# Reading the interface of a minibinder for a DUF4158 protein

We start with a 93-residue helical minibinder, set against a DUF4158 domain-containing protein from Nocardiopsaceae.

Target sequence: MPRVLYMQDRRTRETWPFLTLHDDGSLTTDDAQMVKAVPRLRAKLGYSDERVFEYWKTKGNAYVRYFEA

Starting binder: MSRRPLLTAEEVFARIRANRPSEEQLRRAIRRKQRESGVDDDEVVEIQVRIVRAALAADPNSPEGKRAAKRAFRSLAQFGIPDELVYTPEERQ

Predicted complex (target, then binder):
Amino acid sequence: MPRVLYMQDRRTRETWPFLTLHDDGSLTTDDAQMVKAVPRLRAKLGYSDERVFEYWKTKGNAYVRYFEA
Amino acid sequence: MSRRPLLTAEEVFARIRANRPSEEQLRRAIRRKQRESGVDDDEVVEIQVRIVRAALAADPNSPEGKRAAKRAFRSLAQFGIPDELVYTPEERQ
């Protein structure tokens, strides 16, 4: 059962998939920036892919929010 | 808060374009926001700088330019929109 973190524009409510956490604990993304950022975050903070997924759920701001469907 | 209304992607990028930030100003603002999110890596900074610069170079009235601005907005929003790129010093007070 893959888990998907969605990113949503707060004004328009447009929503798109952002991060996918697979059953084997691997994290994937189609976002070119995040493809590079995830390994750096893991290395810098010592996080697993699963922990990066949970971390990003808390990163919303005035313009976007993140949620798991 | 009270003096900084929530802007659409188009409004955000129109303001960034109007401010005409240098590449160094872009990089500095982007790095600051990425560091706040725990990401401190030159390659990740340069990817975002490249995306934003492409949007700034594109014709804002063309469909391609509008798509580039939307991509740049979403890229910046991942780590938070840097206020120094969007607002004047007066607006930020």
């Amino acid at each position: 059962m893959p888990r998907v973190l969605y990113m949503q524009d707060r004004r328009t409510r447009e929503t798109w998939p952002f991060l996918t956490l697979h059953d084997d604990g691997s994290l994937t993304t189609d976002d070119a920036q995040m493809v590079k950022a995830v390994p750096r975050l893991r290395a810098k903070l010592g996080y697993s892919d699963e922990r990066v997924f949970e971390y990003w759920k808390t990163k919303g701001n005035a313009y976007v929010r993140y949620f798991e469907a | 808060m009270s003096r900084r209304p929530l802007l659409t992607a188009e409004e955000v990028f129109a303001r960034i374009r109007a401010n005409r930030p240098s590449e160094e100003q872009l990089r500095r603002a982007i790095r600051r926001k990425q560091r706040e999110s725990g990401v401190d890596d030159d390659e990740v900074v340069e990817i975002q700088v490249r995306i934003v610069r492409a949007a700034l170079a594109a014709d804002p009235n063309s469909p391609e330019g509008k798509r580039a601005a939307k991509r740049a907005f979403r890229s910046l929003a991942q780590f938070g929109i840097p206020d120094e790129l969007v607002y004047t010093p007066e607006e930020r007070q």

Nothing here is measured in a lab: every structure and every outcome is computed.

The binder's fourth helix lies across the target's strands, with Q78 reaching the target's M7 and F18. Its third helix meets the target helix bearing Q33, K36 and A37, while loops at both ends touch the target's Y63. Each mutant is built from, and compared with, the best design so far, which we call the incumbent.

## N61->D and Q78->R

N61->D with Q78->R likely makes a looser binder. Binder position 61 has no steady contact either way. At 78, arginine trades glutamine's hydrogen bonds to the target's D31 and Q33 for a salt bridge to D31, still touching M7 and F18. Such greasy neighbors may make a charge costly. We keep the starting design.

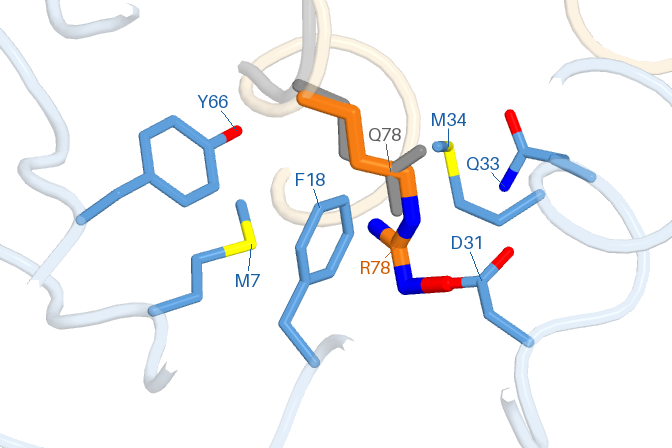
Q78->R beside the target's M7, F18, D31 and Q33, with the old side chain gray, the new one orange and target residues blue. Only one of the repeated predictions is pictured each time, with dashes for its possible hydrogen bonds; some don't hold up in repeat predictions, and the text doesn't count them.

## V12->Y and I47->V

With V12->Y and I47->V, affinity will probably stay put. Tyrosine at 12 gives up valine's contact with the target's Y63. On helix 3, V47 still rests against the target's Q33 and K36 and adds A32, so a smaller hydrophobe seems adequate. Neither mutation is kept.

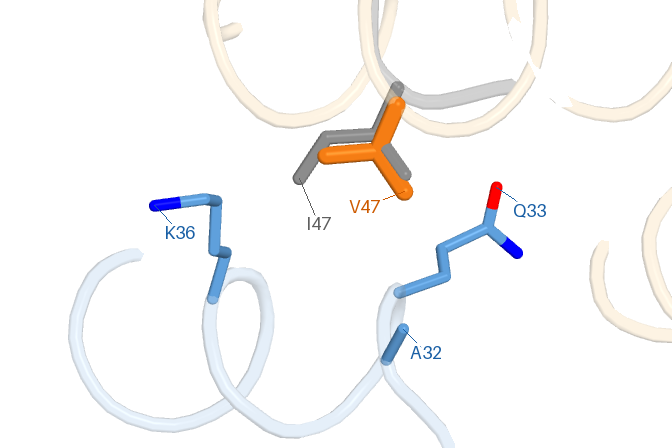
I47->V with the target's A32, Q33 and K36.

## L6->P, R74->T, F79->G and I81->T

The binder with L6->P, R74->T, F79->G and I81->T is predicted to be a far weaker hit, and cannot be placed reliably on the target. In the incumbent, L6 and I81 touch the target's Y63, R74 pairs with its E14, and F79 leans on its W56. Stripping so much together plausibly undoes the interface, though we cannot single out a cause.

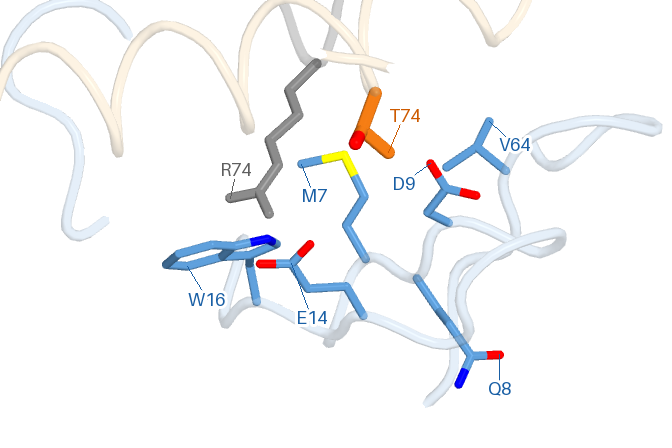
R74->T among the target's D9, E14, W16 and V64.

## D40->E and S75->A

The variant with D40->E and S75->A is expected to bind about as well. The binder's loop residue 40 loses its salt bridge to the target's K44. Alanine at 75 drops serine's side-chain hydrogen bond to the target's Q33 but retains the backbone one. Both lost bonds look dispensable here, and the incumbent stays.

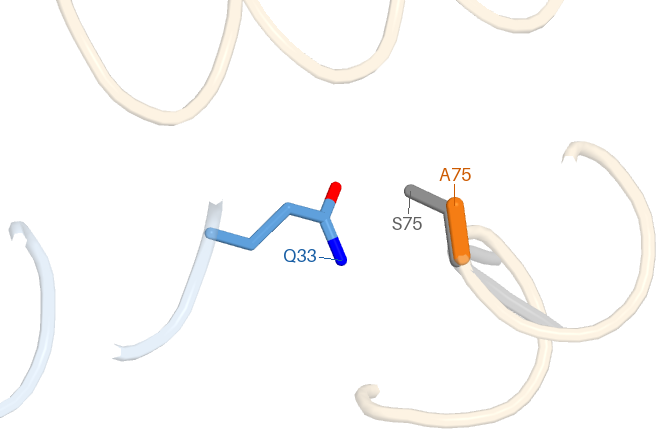
S75->A next to the target's Q33.

## S37->A and Q78->V

What S37->A and Q78->V do to predicted binding is strengthen it. Binder residue 37, on helix 2, keeps its backbone hydrogen bond to the target's Y55. V78 forgoes glutamine's side-chain hydrogen bonds and nestles among the target's M7, F18, Q33, M34 and W56. This mostly hydrophobic pocket may prefer a compact nonpolar occupant, though the mutations share the credit. Both carry forward.

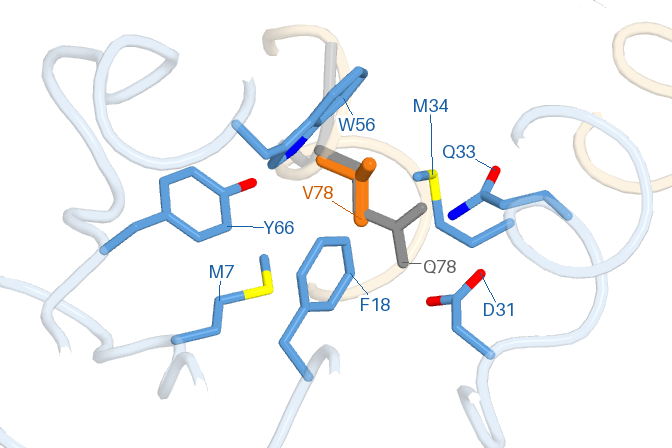
Q78->V amid the target's M7, F18, Q33, M34 and W56.

## F73->M and V78->K

Here is the binder carrying F73->M and V78->K, which falls far short of the incumbent in modelled binding. Methionine on helix 4 loses phenylalanine's contact with the target's Y63. K78 forms a salt bridge with the target's D31 but lets go of M34, W56 and the backbone bond to Y66. As with arginine, the ion pair apparently does not pay its way.

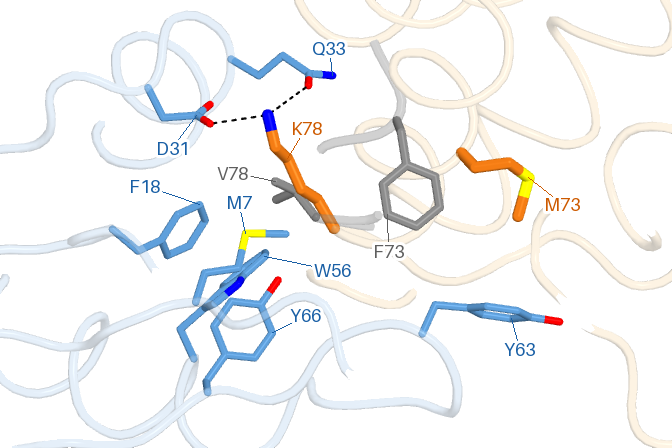
V78->K and F73->M with the target's M7, F18, D31, W56 and Y63.

## P21->A and V86->I

P21->A with V86->I likely makes a tighter binder. Binder position 21 has no steady contact before or after. In the tail, isoleucine reaches the target's Y63, which valine did not, and elsewhere the binder's A37 meets the target's W56. More nonpolar cover for that tyrosine is a plausible explanation. This becomes the incumbent.

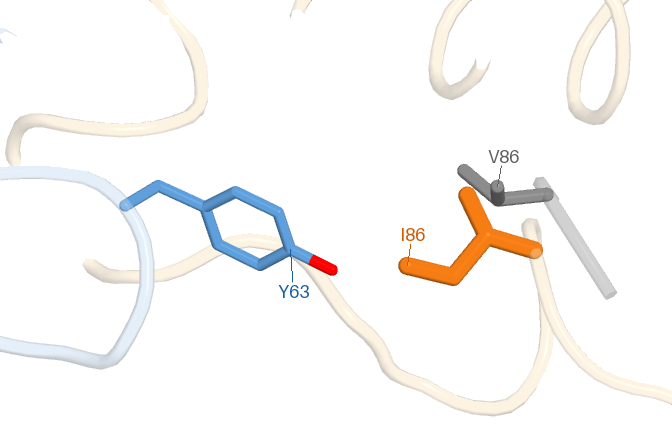
V86->I beside the target's Y63.

## D41->E and I47->P

With D41->E and I47->P, affinity will probably decrease. The binder's longer loop acid switches its salt bridge from the target's R40 to K44. Proline loses isoleucine's hold on the target's A32, Q33 and K36 and, lacking an amide hydrogen, may distort helix 3. The binder's A37 and V39 lose contacts too.

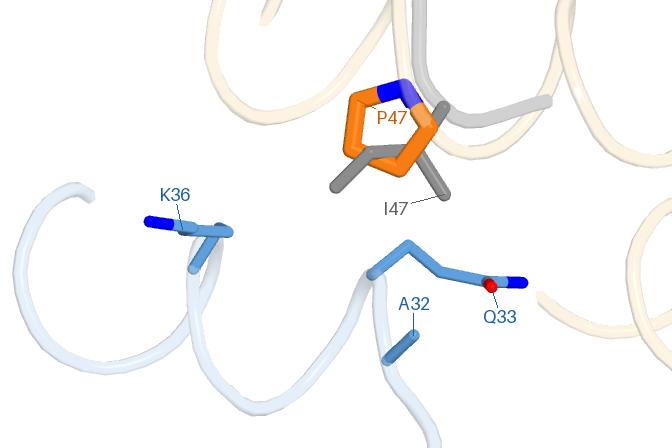
I47->P with the target's A32, Q33 and K36.

## F73->T and F79->I

The binder with F73->T and F79->I is predicted to be a much weaker hit. T73 leaves the target's Y63, and I79 only grazes the target's W56, where phenylalanine sat against both W56 and M34. These beta-branched replacements offer less surface and suit helix 4 less well, and either effect could matter.

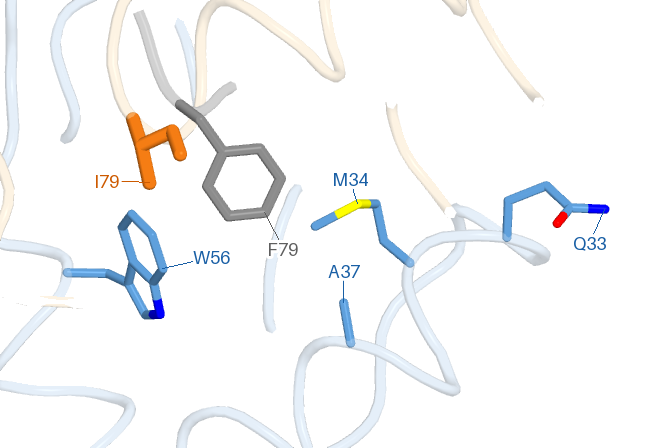
F79->I near the target's M34 and W56.

## A37->S, V39->G, A77->I and Y87->E

The variant with A37->S, V39->G, A77->I and Y87->E is expected to bind far worse. I77 adds contacts with the target's M7, W16 and Y63. But S37 loses the target's W56, G39 surrenders valine's packing on the target's A37 and L41, and E87 loses a hydrogen bond to the target's Y63. Those losses may outweigh the gain, or isoleucine may crowd its site.

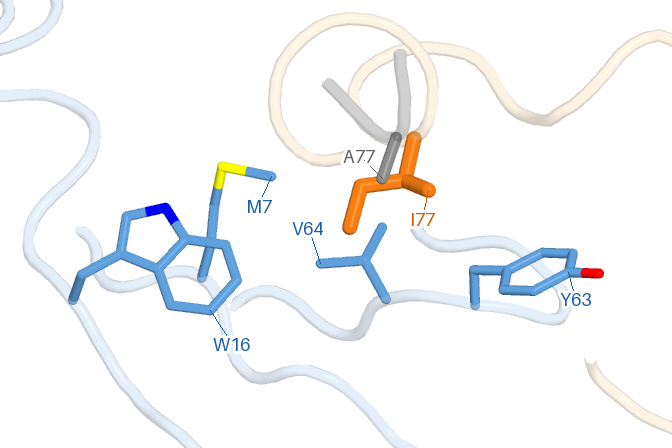
A77->I among the target's M7, W16, Y63 and V64.

## L7->F and V44->F

What L7->F and V44->F do to predicted binding is weaken it sharply, leaving no trustworthy pose. In the incumbent, L7 only brushes the target's R11 and Y63, while V44 on helix 3 fits against the target's K36 and A37. A ring may be too big for that helix-to-helix contact, but we cannot clear F7.

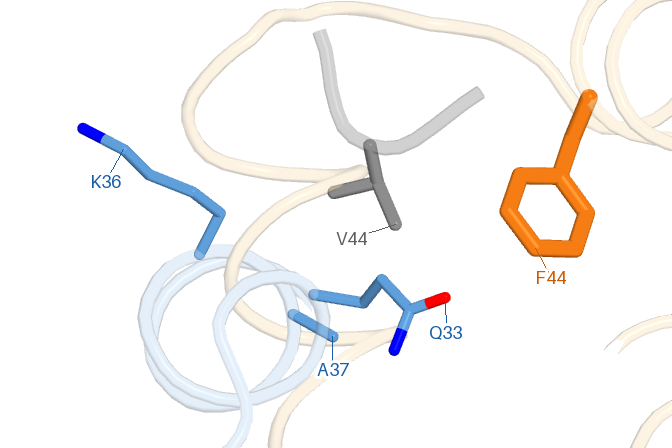
V44->F, laid onto the earlier design's pose, with the target's Q33, K36 and A37.

## A37->R and S75->A

Here is the binder carrying A37->R and S75->A, which greatly underperforms the incumbent in modelled binding and has no dependable placement. Alanine at 75 was tolerated in an earlier background, so suspicion falls on arginine. It puts a long cation where a methyl group touched the target's W56, near the target's positive K44 and K59.

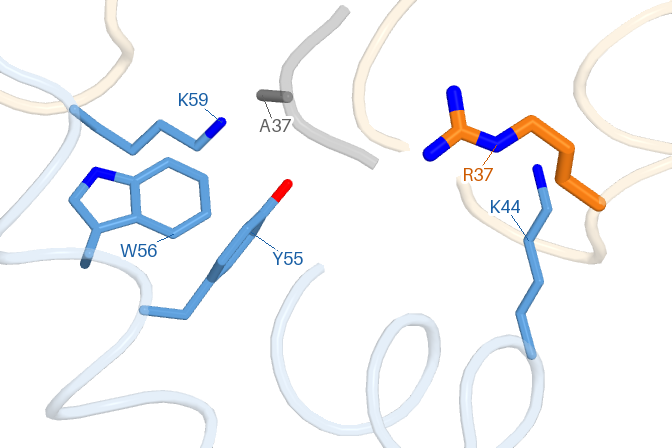
A37->R, laid onto the earlier design's pose, with the target's K44, Y55, W56 and K59.

## M1->G, F13->I, R20->G and R53->K

Together, M1->G, F13->I, R20->G and R53->K likely make a tighter binder. None of these positions steadily touches the target, before or after. Elsewhere, the binder's L7 settles on the target's Y63 and F73 reaches its D9, while the binder's A37 leaves the target's W56. The contacts do not clearly explain the gain. All four join the incumbent.

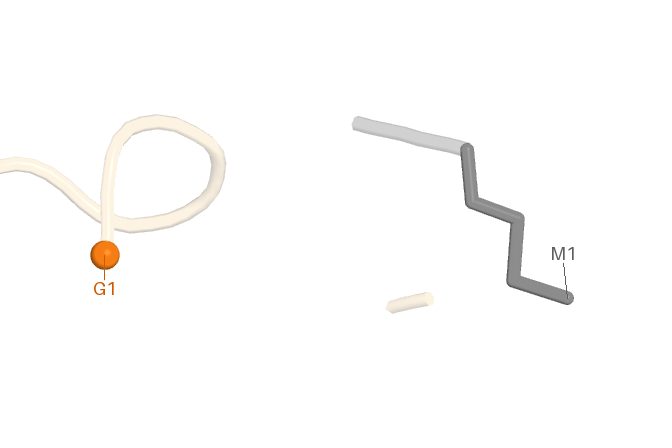
M1->G, with the old binder laid onto the new pose and no target residue close enough to draw.

## V78->Q and Y87->A

With V78->Q and Y87->A, affinity will probably drop a long way. Glutamine regains its hydrogen bonds to the target's D31 and Q33 but loses M34 and the backbone bond to Y66. A87 cannot hydrogen-bond to the target's Y63, and the binder's L7 stops packing there. With two sites disturbed, either mutation could be responsible.

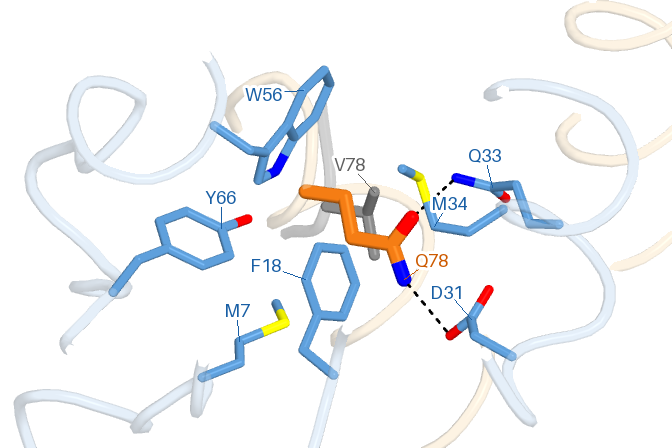
V78->Q with the target's M7, F18, D31, Q33, M34 and Y66.

## L7->F and V44->M

The binder with L7->F and V44->M is predicted to be a far weaker hit. M44 retains valine's contacts with the target's K36 and A37. F7, however, loses leucine's packing and backbone bond to the target's Y63, and the binder's Y87 loses its bond there too. That points toward F7, although methionine's extra length may also cost something.

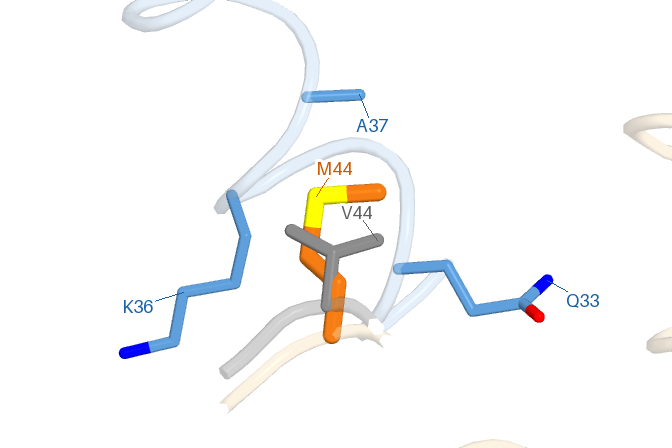
V44->M against the target's Q33, K36 and A37.

## I47->V and K70->L

The variant with I47->V and K70->L is expected to bind about as well. Valine again covers the target's A32, Q33 and K36. Leucine on helix 4 removes a salt bridge to the target's E14, perhaps affordable because the binder's R74 also pairs with that acid. We keep the incumbent.

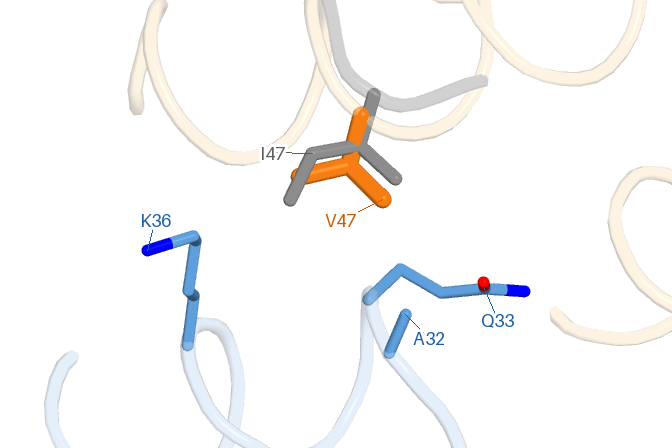
I47->V beside the target's A32, Q33 and K36.

## L6->Y and D40->R

What L6->Y and D40->R do to predicted binding is weaken it greatly. Tyrosine leaves the target's Y63 for its R10, R11 and A62, and the binder's L7 and Y87 lose their hydrogen bonds to that target tyrosine. Meanwhile, arginine at 40 brings a positive charge close to the target's K44. Both the rearranged loop and the repulsion could contribute.

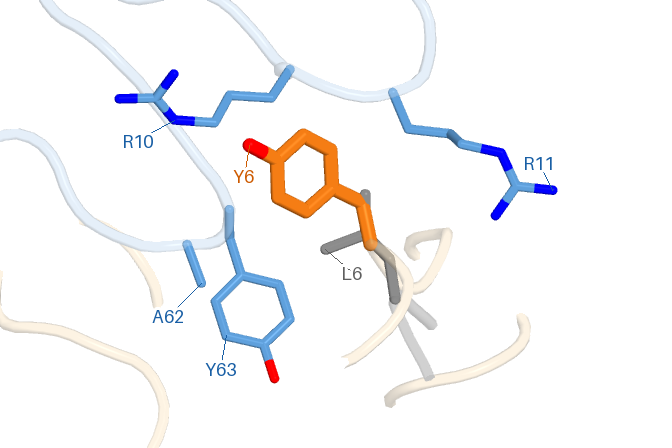
L6->Y with the target's R10, R11, A62 and Y63.

## E36->D and I47->K

Here is the binder carrying E36->D and I47->K, which trails the incumbent in modelled binding. Either acid at binder position 36 hardly reaches the target's K59. K47 only skims the target's A32 and Q33, where isoleucine packed, and the binder's V44 loses the target's A37. A cation may be a poor fit so near the target's K36.

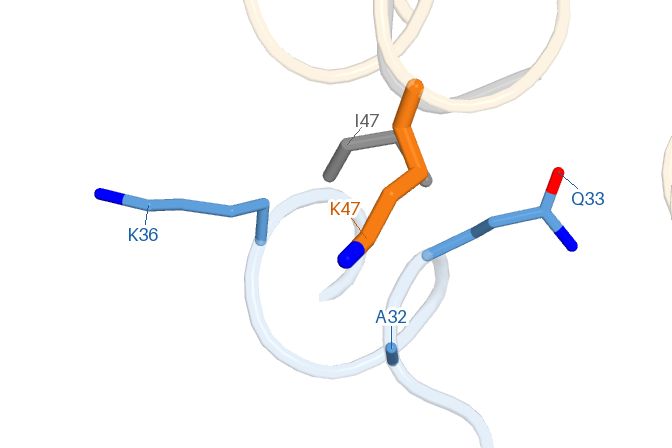
I47->K near the target's A32, Q33 and K36.

## V44->N and S75->L

V44->N with S75->L likely makes a much looser binder. Asparagine keeps the target's A37 but loses K36, as does the binder's neighboring E43, salt bridge included. L75 trades serine's hydrogen bond to the target's Q33 for contact with M34. Polarity at 44, bulk at 75, or both may unsettle the fit.

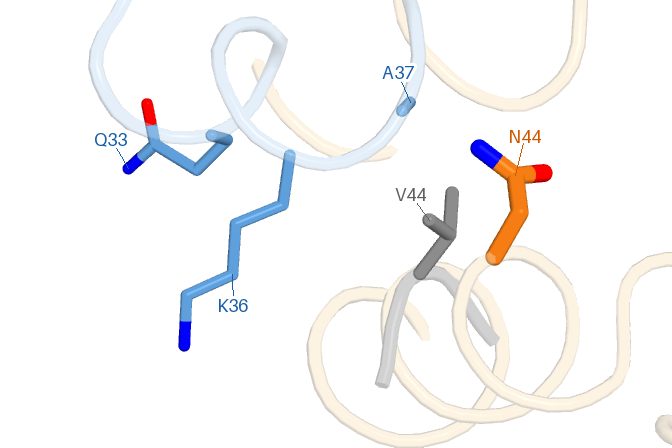
V44->N with the target's Q33, K36 and A37.

## What the predictions favor

The best design overall carries M1->G, F13->I, R20->G, P21->A, S37->A, R53->K, Q78->V and V86->I. It is predicted to bind far better than the start, with a confidently modelled interface.

Final binder: GSRRPLLTAEEVIARIRANGASEEQLRRAIRRKQREAGVDDDEVVEIQVRIVKAALAADPNSPEGKRAAKRAFRSLAVFGIPDELIYTPEERQ

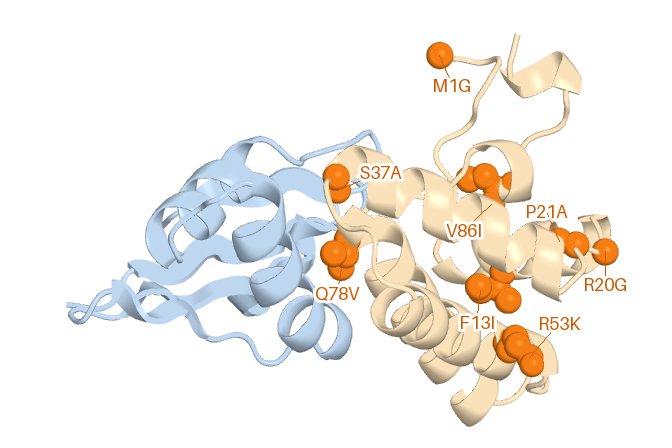
The whole final complex, with the target pale blue, the binder pale orange and side chains that differ from the start as orange spheres.

Because mutations always come in groups, these lessons are inferences. The predictions favor a compact hydrophobe, valine, at binder position 78, against the target's M7, F18 and M34. Beside it, they favor keeping F79 on the target's W56. Around the target's Y63, they favor the binder's L6, L7, F73, I81 and I86 for packing, and Y87 for a hydrogen bond.

Facing the target's helices, they favor valine at binder positions 39 and 44, isoleucine or valine at 47, and small residues at 37 and 75. The binder's D41, E43 and R74 complement the target's R40, K36 and E14, while the salt bridges from binder positions 40 and 70 appear expendable.

On the binder, the predictions argue against positive charge at 37, 40, 47 or 78, proline in helix 3, larger or polar residues at 44, aromatic rings at 6 or 7, and giving up the rings at 73, 79 or 87. Above all, this target seems to want snug nonpolar packing, and new polar bonds do not appear to make up for losing it.